Client: Which surface of the target does this minibinder cover? The target is a DUF4440 domain-containing protein from Streptomycetaceae.

Target sequence: MNDTRLPELSHADESAVRGLYHRVLDGWNMCDGSAFAGPFARDGEAIGLDGSRYAGRSGIAAEFGRILAEREPAEYVAKVRRVRPLAPGAALLDAVAGMVPPDAVDIDPALNALHTVIAVNRGAGWRIALLQQTPAVFHARPDLAEALTAELRALAARTPGPAG

Starting binder: GAEALRREIARLIEALVFGTPDSDGSPEAAEVRREVGRLLERLANGPESERHAGNAELIALSPRLTQEERRLFYAANRVIWRLKKQ

Predicted starting complex, target first:
């Protein structure tokens, strides 16, 4: 049986899933744990770059609320690579992400990551079931690491102020 | 100090409202940038207790900005965050 017949996401569904991801990044970049957690399903989960797992929208809001209130976070810059259906009411989003630490002028390659989002719609709209961050380590392939960093730096170099 | 941070916030808001080379030239897009600017000014001048509600309003407008415009908005929001930590 050929299973390639899973229908593509509608434009509205794809936009909704992209919107969830961008709202997560907005919440982080605005140092706002409640805004960061808001797009998650009630039972959604996040796995941080260090492997820490945070369970539930309320738990995510509490943990990231404390973190983001205590210290200025590095700013995310990201690009969504694709959004595709996994099943009726489930979608996968892939992105590449980099971070600019608060005292830095550009992307820190040590913080580059791949982001994987599983989004679900259980009848009340799309929500994030899982956000997984994976360090973008290209062991023995410095050309891939350099290419990703260059792409993220091009995104980050866009005009941050009047001189830009 | 706090005065320097307020000047930087004002500069960033002015740059955002003016627009970037990638900005949509329509009157509607310009009005979105002005609304974001007004919200940022309100956050800079208001109490910390209003920050989460203000951020929710900004997030609702964020998809109507270009990526370059969002970078200016993040920069201003972050300087506001620093100001409130003084």
């Amino acid at each position: 049986m050929n299973d390639t017949r899973l229908p593509e996401l509608s434009h509205a569904d794809e936009s909704a899933v992209r919107g969830l991801y961008h709202r997560v990044l907005d919440g982080w970049n605005m140092c706002d744990g409640s805004a960061f957690a808001g797009p998650f399903a009630r039972d959604g989960e996040a796995i941080g770059l260090d492997g820490s797992r945070y369970a539930g929208r309320s738990g995510i809001a509490a943990e990231f609320g404390r973190i983001l209130a205590e210290r200025e976070p590095a700013e995310y810059v990201a690009k969504v690579r694709r959004v595709r259906p996994l099943a009726p009411g489930a979608a996968l989003l892939d992105a590449v992400a980099g971070m600019v630490p608060p005292d830095a002028v550009d992307i820190d390659p040590a913080l580059n990551a791949l982001h994987t989002v599983i989004a679900v719609n259980r009848g009340a709209g799309w929500r994030i079931a899982l956000l997984q961050q994976t360090p973008a380590v290209f062991h023995a392939r410095p050309d891939l690491a350099e290419a990703l960093t260059a792409e993220l730096r091009a995104l980050a170099a866009r005009t941050p102020g009047p001189a830009g | 100090g706090a005065e320097a941070l307020r000047r930087e916030i004002a500069r960033l808001i002015e740059a955002l409202v003016f627009g970037t080379p990638d900005s949509d030239g329509s009157p509607e897009a310009a009005e979105v940038r002005r609304e974001v600017g007004r919200l940022l000014e309100r956050l800079a001048n208001g109490p910390e207790s209003e920050r989460h509600a203000g951020n929710a309003e900004l997030i609702a407008l964020s998809p109507r900005l270009t990526q370059e415009e969002r970078r200016l908005f993040y920069a201003a929001n972050r300087v506001i965050w620093r100001l409130k930590k003084q």

Consultant: The binder's third and fourth helices cover a helix and neighbouring loops on the target, around its Asp26, Met30, Asp32 and Glu72. Every structure and binding effect we discuss is computed, not measured.

Client: The starting binder is the current lead. What does mutating its isoleucine 59 to leucine do?

Consultant: That mutant comes out far behind in the prediction. On the third helix, Ile59 rests against target Arg23, Asp26 and Met30. Leucine loses Met30, as does binder Leu58, so the branching of the side chain seems to matter.

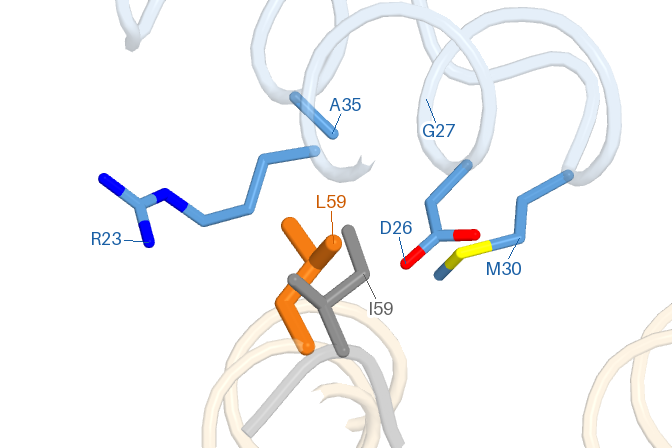
Isoleucine 59 (gray) to leucine (orange), with target Arg23, Asp26 and Met30 in blue. In every panel, a dashed line is a polar contact in that particular model; only those that persist from model to model count as bonds in the text.

Client: And asparagine 77 to leucine?

Consultant: By the model, it is less likely to bind. Both side chains touch target Met30 from the fourth helix, and the binder even gains contacts elsewhere, so the contacts don't explain the drop.

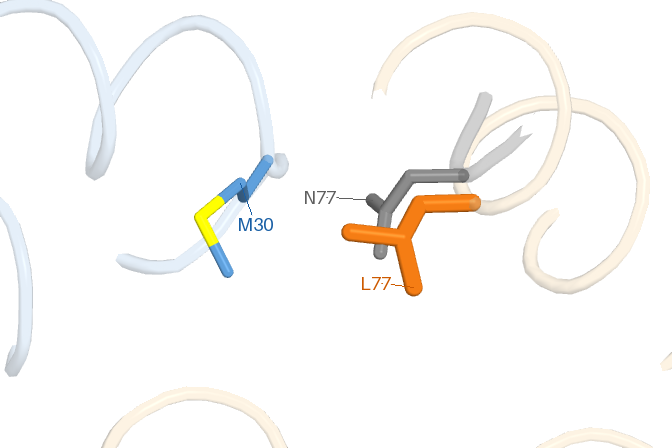
Asparagine 77 to leucine, beside target Met30.

Client: What about leucine 58 to aspartate?

Consultant: It falls far behind in the prediction. Leu58 lies against target Met30, whereas the mutant has no reliable placement. A charge probably suits that greasy neighbour poorly.

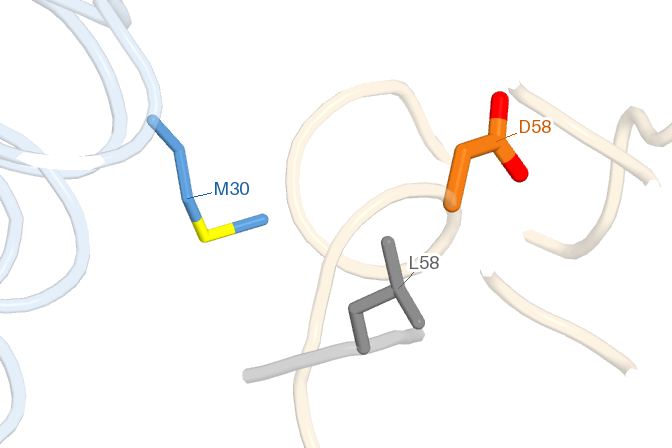
Leucine 58 to aspartate, overlaid on the earlier pose beside target Met30.

Client: Alanine 15 to leucine?

Consultant: The prediction hardly moves. Ala15, on the first helix, only grazes target Pro162, and the larger leucine finds no lasting partner.

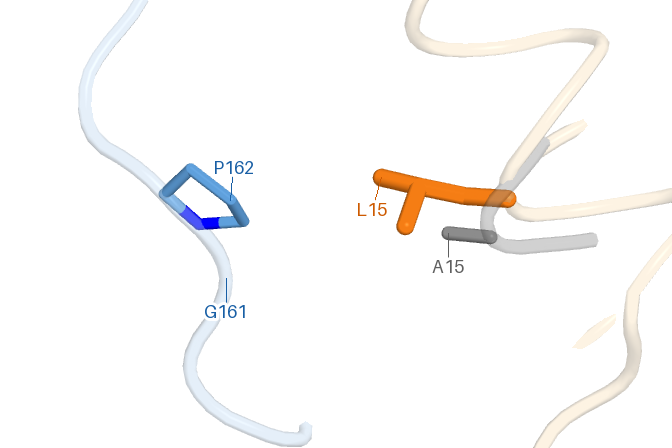
Alanine 15 to leucine, near target Gly161 and Pro162.

Client: How about arginine 51 to aspartate, isoleucine 59 to methionine and arginine 78 to methionine together?

Consultant: The model makes binding far less likely. Originally, Arg51 hydrogen-bonds to the target backbone at Met30 and Cys31, and Arg78 does so at Asn29 and Pro73 while pairing with target Glu72. The mutant cannot be placed confidently. Losing those bonds may hurt, but binder Ile59 changes too, so no single mutation takes the blame.

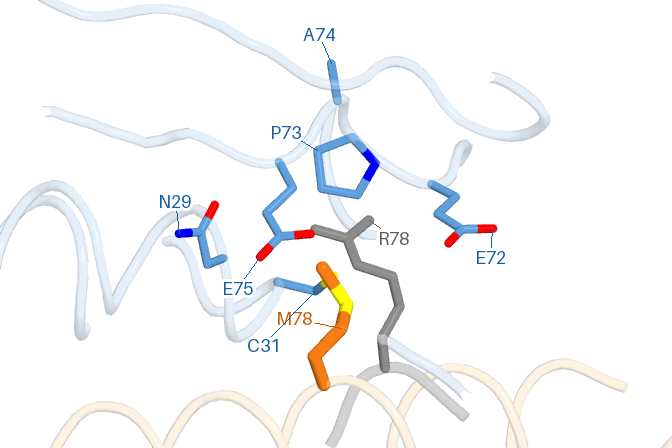
Arginine 78 to methionine, with target Asn29, Glu72 and Pro73.

Client: Tryptophan 81 to leucine?

Consultant: This comes out ahead in the prediction and becomes the current lead. Trp81 spans target Cys31, Arg71 and Glu72, while leucine touches only Cys31. Binder Tyr74 gains target Met30, although binder Arg78 loses a backbone bond. Perhaps the smaller hydrophobic residue lets the fourth helix settle better.

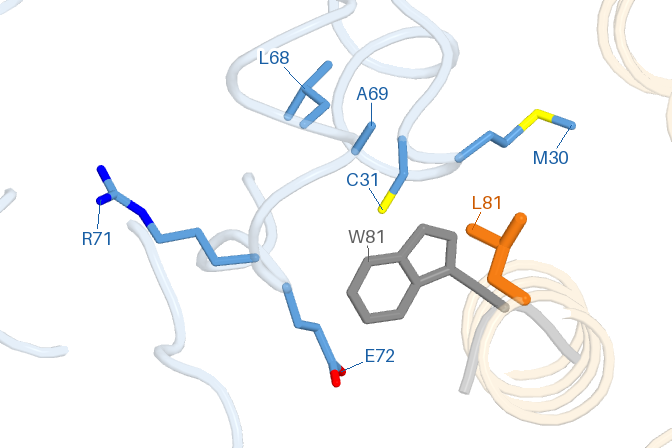
Tryptophan 81 to leucine, with target Cys31, Arg71 and Glu72.

Client: On that lead, what does tyrosine 74 to glutamine do?

Consultant: It is far less likely to bind, by the model. Tyr74 hydrogen-bonds to target Asp26 and also lies against Asn29, Met30 and Glu75. Glutamine merely brushes that area, the binder shifts, and its Arg71 loses bonds to target Glu75 and Ala156. The ring apparently supplies packing that a flexible amide cannot.

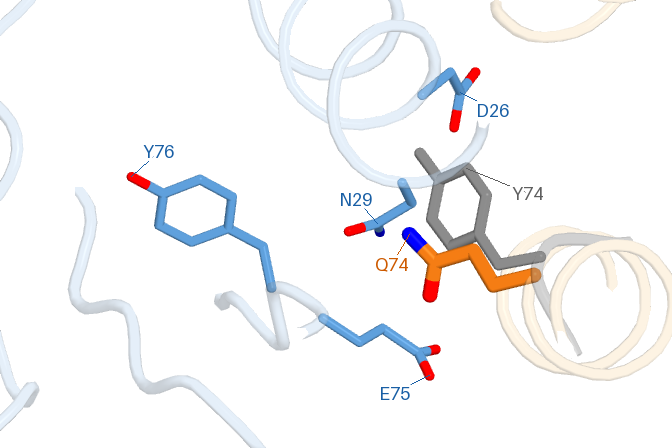
Tyrosine 74 to glutamine near target Asp26, Asn29 and Glu75, with the old binder overlaid on the new pose.

Client: Phenylalanine 18 to glutamine?

Consultant: It comes out level in the prediction, so the current lead stays. Neither residue makes a lasting target contact from the first helix.

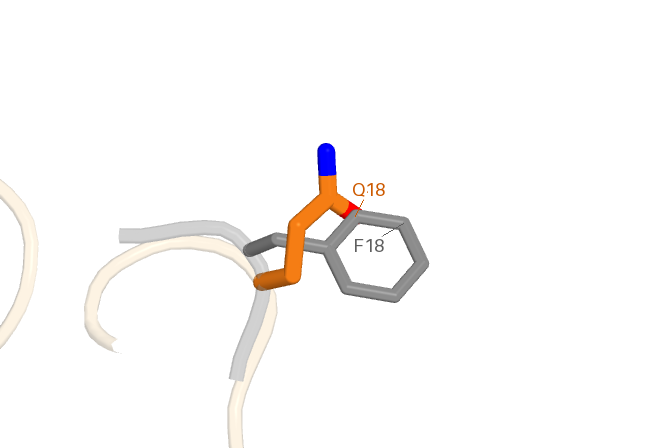
Phenylalanine 18 to glutamine, with no target residue close enough to draw.

Client: Arginine 82 to glutamate?

Consultant: The prediction puts it behind. Arg82 forms a salt bridge with target Glu72, whereas glutamate has no steady partner. Reversing the charge plausibly turns attraction into repulsion.

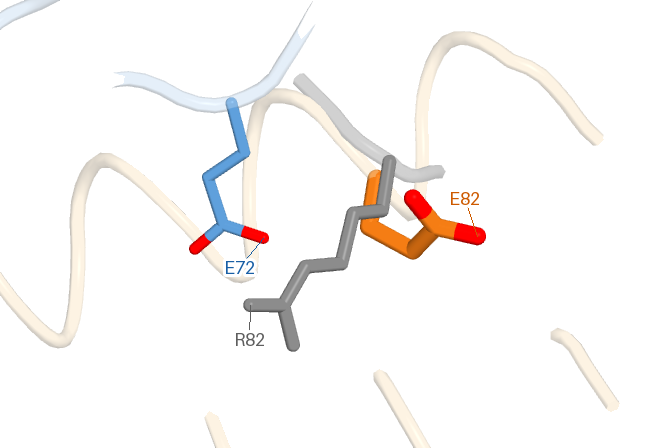
Arginine 82 to glutamate, beside target Glu72.

Client: What about leucine 58 to methionine, arginine 64 to glutamine and glutamate 68 to serine?

Consultant: Binding is about as likely as before, by the model. Methionine preserves the hydrophobic contact with target Met30, and position 64 has no steady contact either way. Position 68 trades target Arg158 for Thr159.

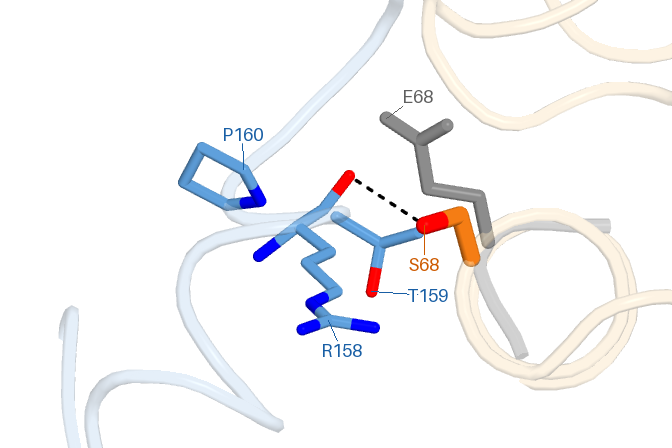
Glutamate 68 to serine, with target Arg158 and Thr159.

Client: And glutamate 68 to glutamine alone?

Consultant: The prediction is essentially unchanged. Both residues lean on target Arg158, suggesting that the negative charge contributes little here.

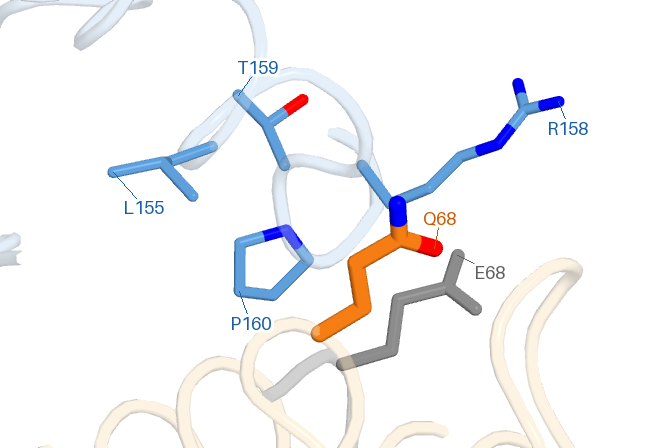
Glutamate 68 to glutamine, near target Arg158 and Thr159.

Client: Asparagine 77 to arginine?

Consultant: This one lands far behind in the prediction. Asn77 sits against target Met30, and with arginine no dependable pose emerges. A long, charged side chain may be hard to accommodate there.

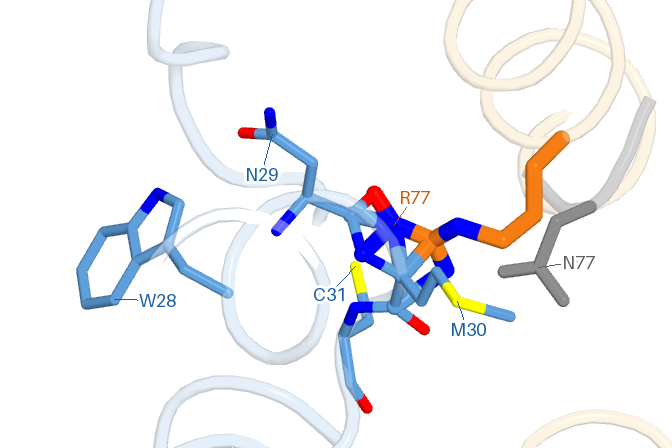
Asparagine 77 to arginine, with target Asn29, Met30 and Cys31.

Client: Leucine 58 to methionine, glutamate 68 to serine and lysine 85 to arginine?

Consultant: The model rates it about even with the current lead. Met58 keeps the contact with target Met30, while Ser68 only skims target Arg158 and Thr159. Arg85 gives up lysine's hydrogen bond to the target backbone at Ala69, with no evident net cost.

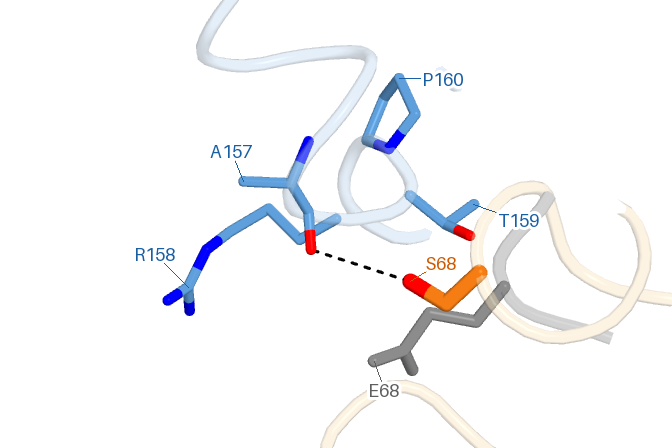
Glutamate 68 to serine, beside target Arg158, Thr159 and Pro160.

Client: Histidine 52 to serine, arginine 71 to valine and tyrosine 74 to proline?

Consultant: That combination is much less likely to bind, by the model. The original residues bond to target Asp32, Glu75 and Asp26, respectively, and the mutant has no convincing placement. Proline may also distort the fourth helix, but these effects cannot be separated.

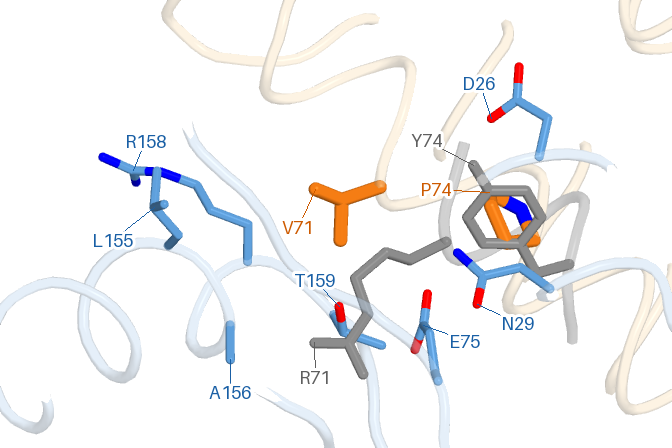
Arginine 71 to valine and tyrosine 74 to proline, with target Asp26, Glu75 and Ala156.

Client: Phenylalanine 18 to glutamine, glutamate 68 to serine and phenylalanine 73 to methionine?

Consultant: The mutant comes out ahead in the prediction, and all three mutations join Leu81 in the current lead. Where Glu68 simply touches target Arg158, serine hydrogen-bonds to its backbone and contacts target Thr159. Met73 meets target Met30 more lightly than phenylalanine, and Gln18 remains without a partner. Binder Arg78 regains its backbone bond to target Asn29.

Gln18 alone changes little, Ser68 also appears in level combinations, and Met73 is never isolated, so the credit belongs to the set.

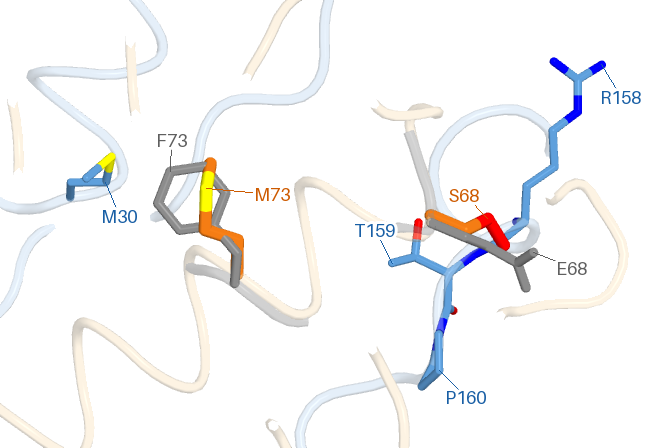
Glutamate 68 to serine and phenylalanine 73 to methionine, with target Met30, Arg158 and Thr159.

Client: From there, aspartate 22 to threonine?

Consultant: It makes no real difference to the prediction. Asp22, in a binder loop, scarcely reaches target Arg158, and threonine holds no contact.

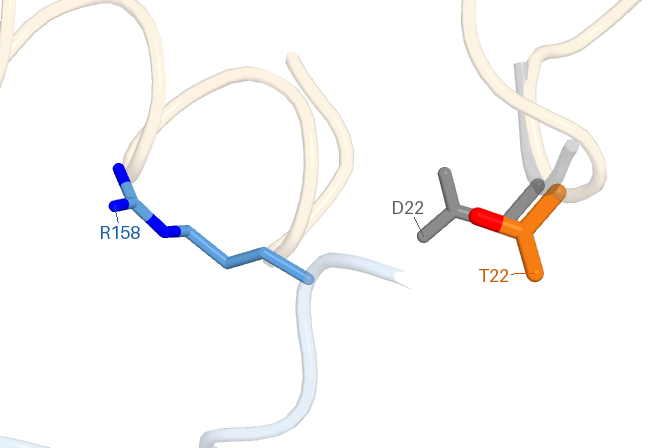
Aspartate 22 to threonine, near target Arg158.

Client: Arginine 11 to glutamate, serine 68 to alanine and asparagine 77 to histidine?

Consultant: By the model, it is about equally likely to bind. Position 11 loses only a glancing contact with target Ala163. Alanine drops the backbone bond to target Arg158, so that bond seems dispensable in this combination. His77 still touches target Met30, perhaps tolerated because it is polar, unlike leucine, and shorter than arginine.

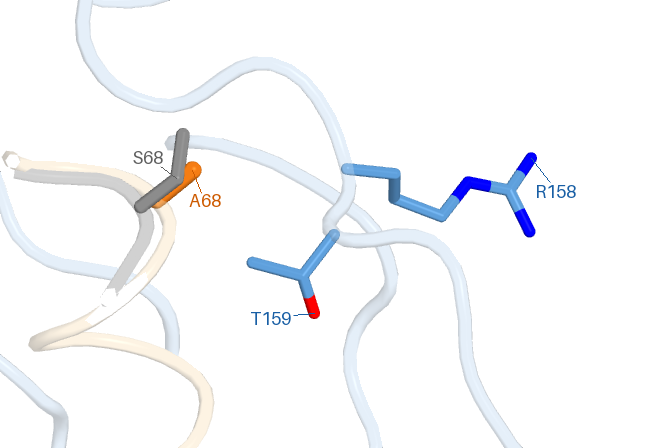
Serine 68 to alanine, with target Arg158 and Thr159.

Client: Leucine 58 to tryptophan, arginine 70 to tyrosine and arginine 78 to serine?

Consultant: The prediction leaves it far behind. Trp58 and Tyr70 both gain hydrogen bonds to target Asp26, but Ser78 loses arginine's backbone bonds and its salt bridge to target Glu72. The binder shifts, and its His52 and Tyr74 lose their bonds to target Asp32 and Asp26. The new contacts apparently fail to replace the old network, though no one mutation is isolated.

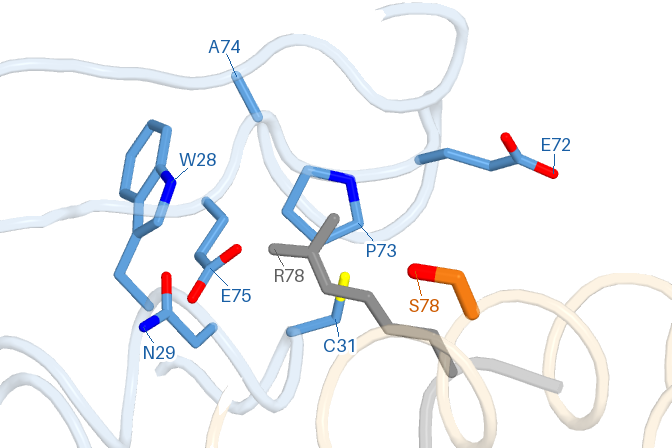
Arginine 78 to serine, with target Asn29, Glu72 and Pro73.

Client: Which design ranks highest overall?

Consultant: The one combining phenylalanine 18 to glutamine, glutamate 68 to serine, phenylalanine 73 to methionine and tryptophan 81 to leucine. It comes out far ahead of the start in the prediction, with a confidently modelled interface.

Final binder: GAEALRREIARLIEALVQGTPDSDGSPEAAEVRREVGRLLERLANGPESERHAGNAELIALSPRLTQSERRLMYAANRVILRLKKQ

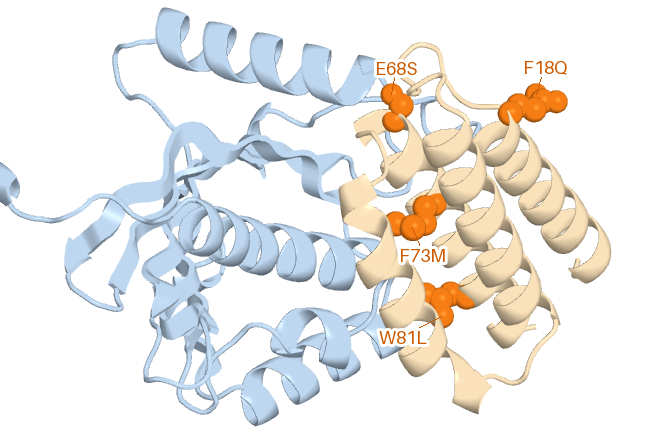
The final complex, with the target pale blue, the binder pale orange and side chains that differ from the start as orange spheres.

Client: So what does this target want from a binder?

Consultant: The predictions favor hydrophobic packing around target Met30 and Cys31: isoleucine at binder position 59, leucine or methionine at 58, and leucine over tryptophan at 81. Position 77 seems to suit a modestly sized polar residue.

Around that patch, they favor partners for the target's acids. Binder Tyr74 and Ser62 meet target Asp26, binder His52 and Asn55 meet target Asp32, binder Arg71 meets target Glu75, and binder Arg78 and Arg82 meet target Glu72. Single mutations support Tyr74 and Arg82, while the others rest on contacts or combined mutants. Binder positions 15, 18, 22 and 68 look tolerant.

The predictions argue against aspartate at 58, leucine at 59, arginine or leucine at 77, reversing the charge at 82, and giving up the tyrosine at 74.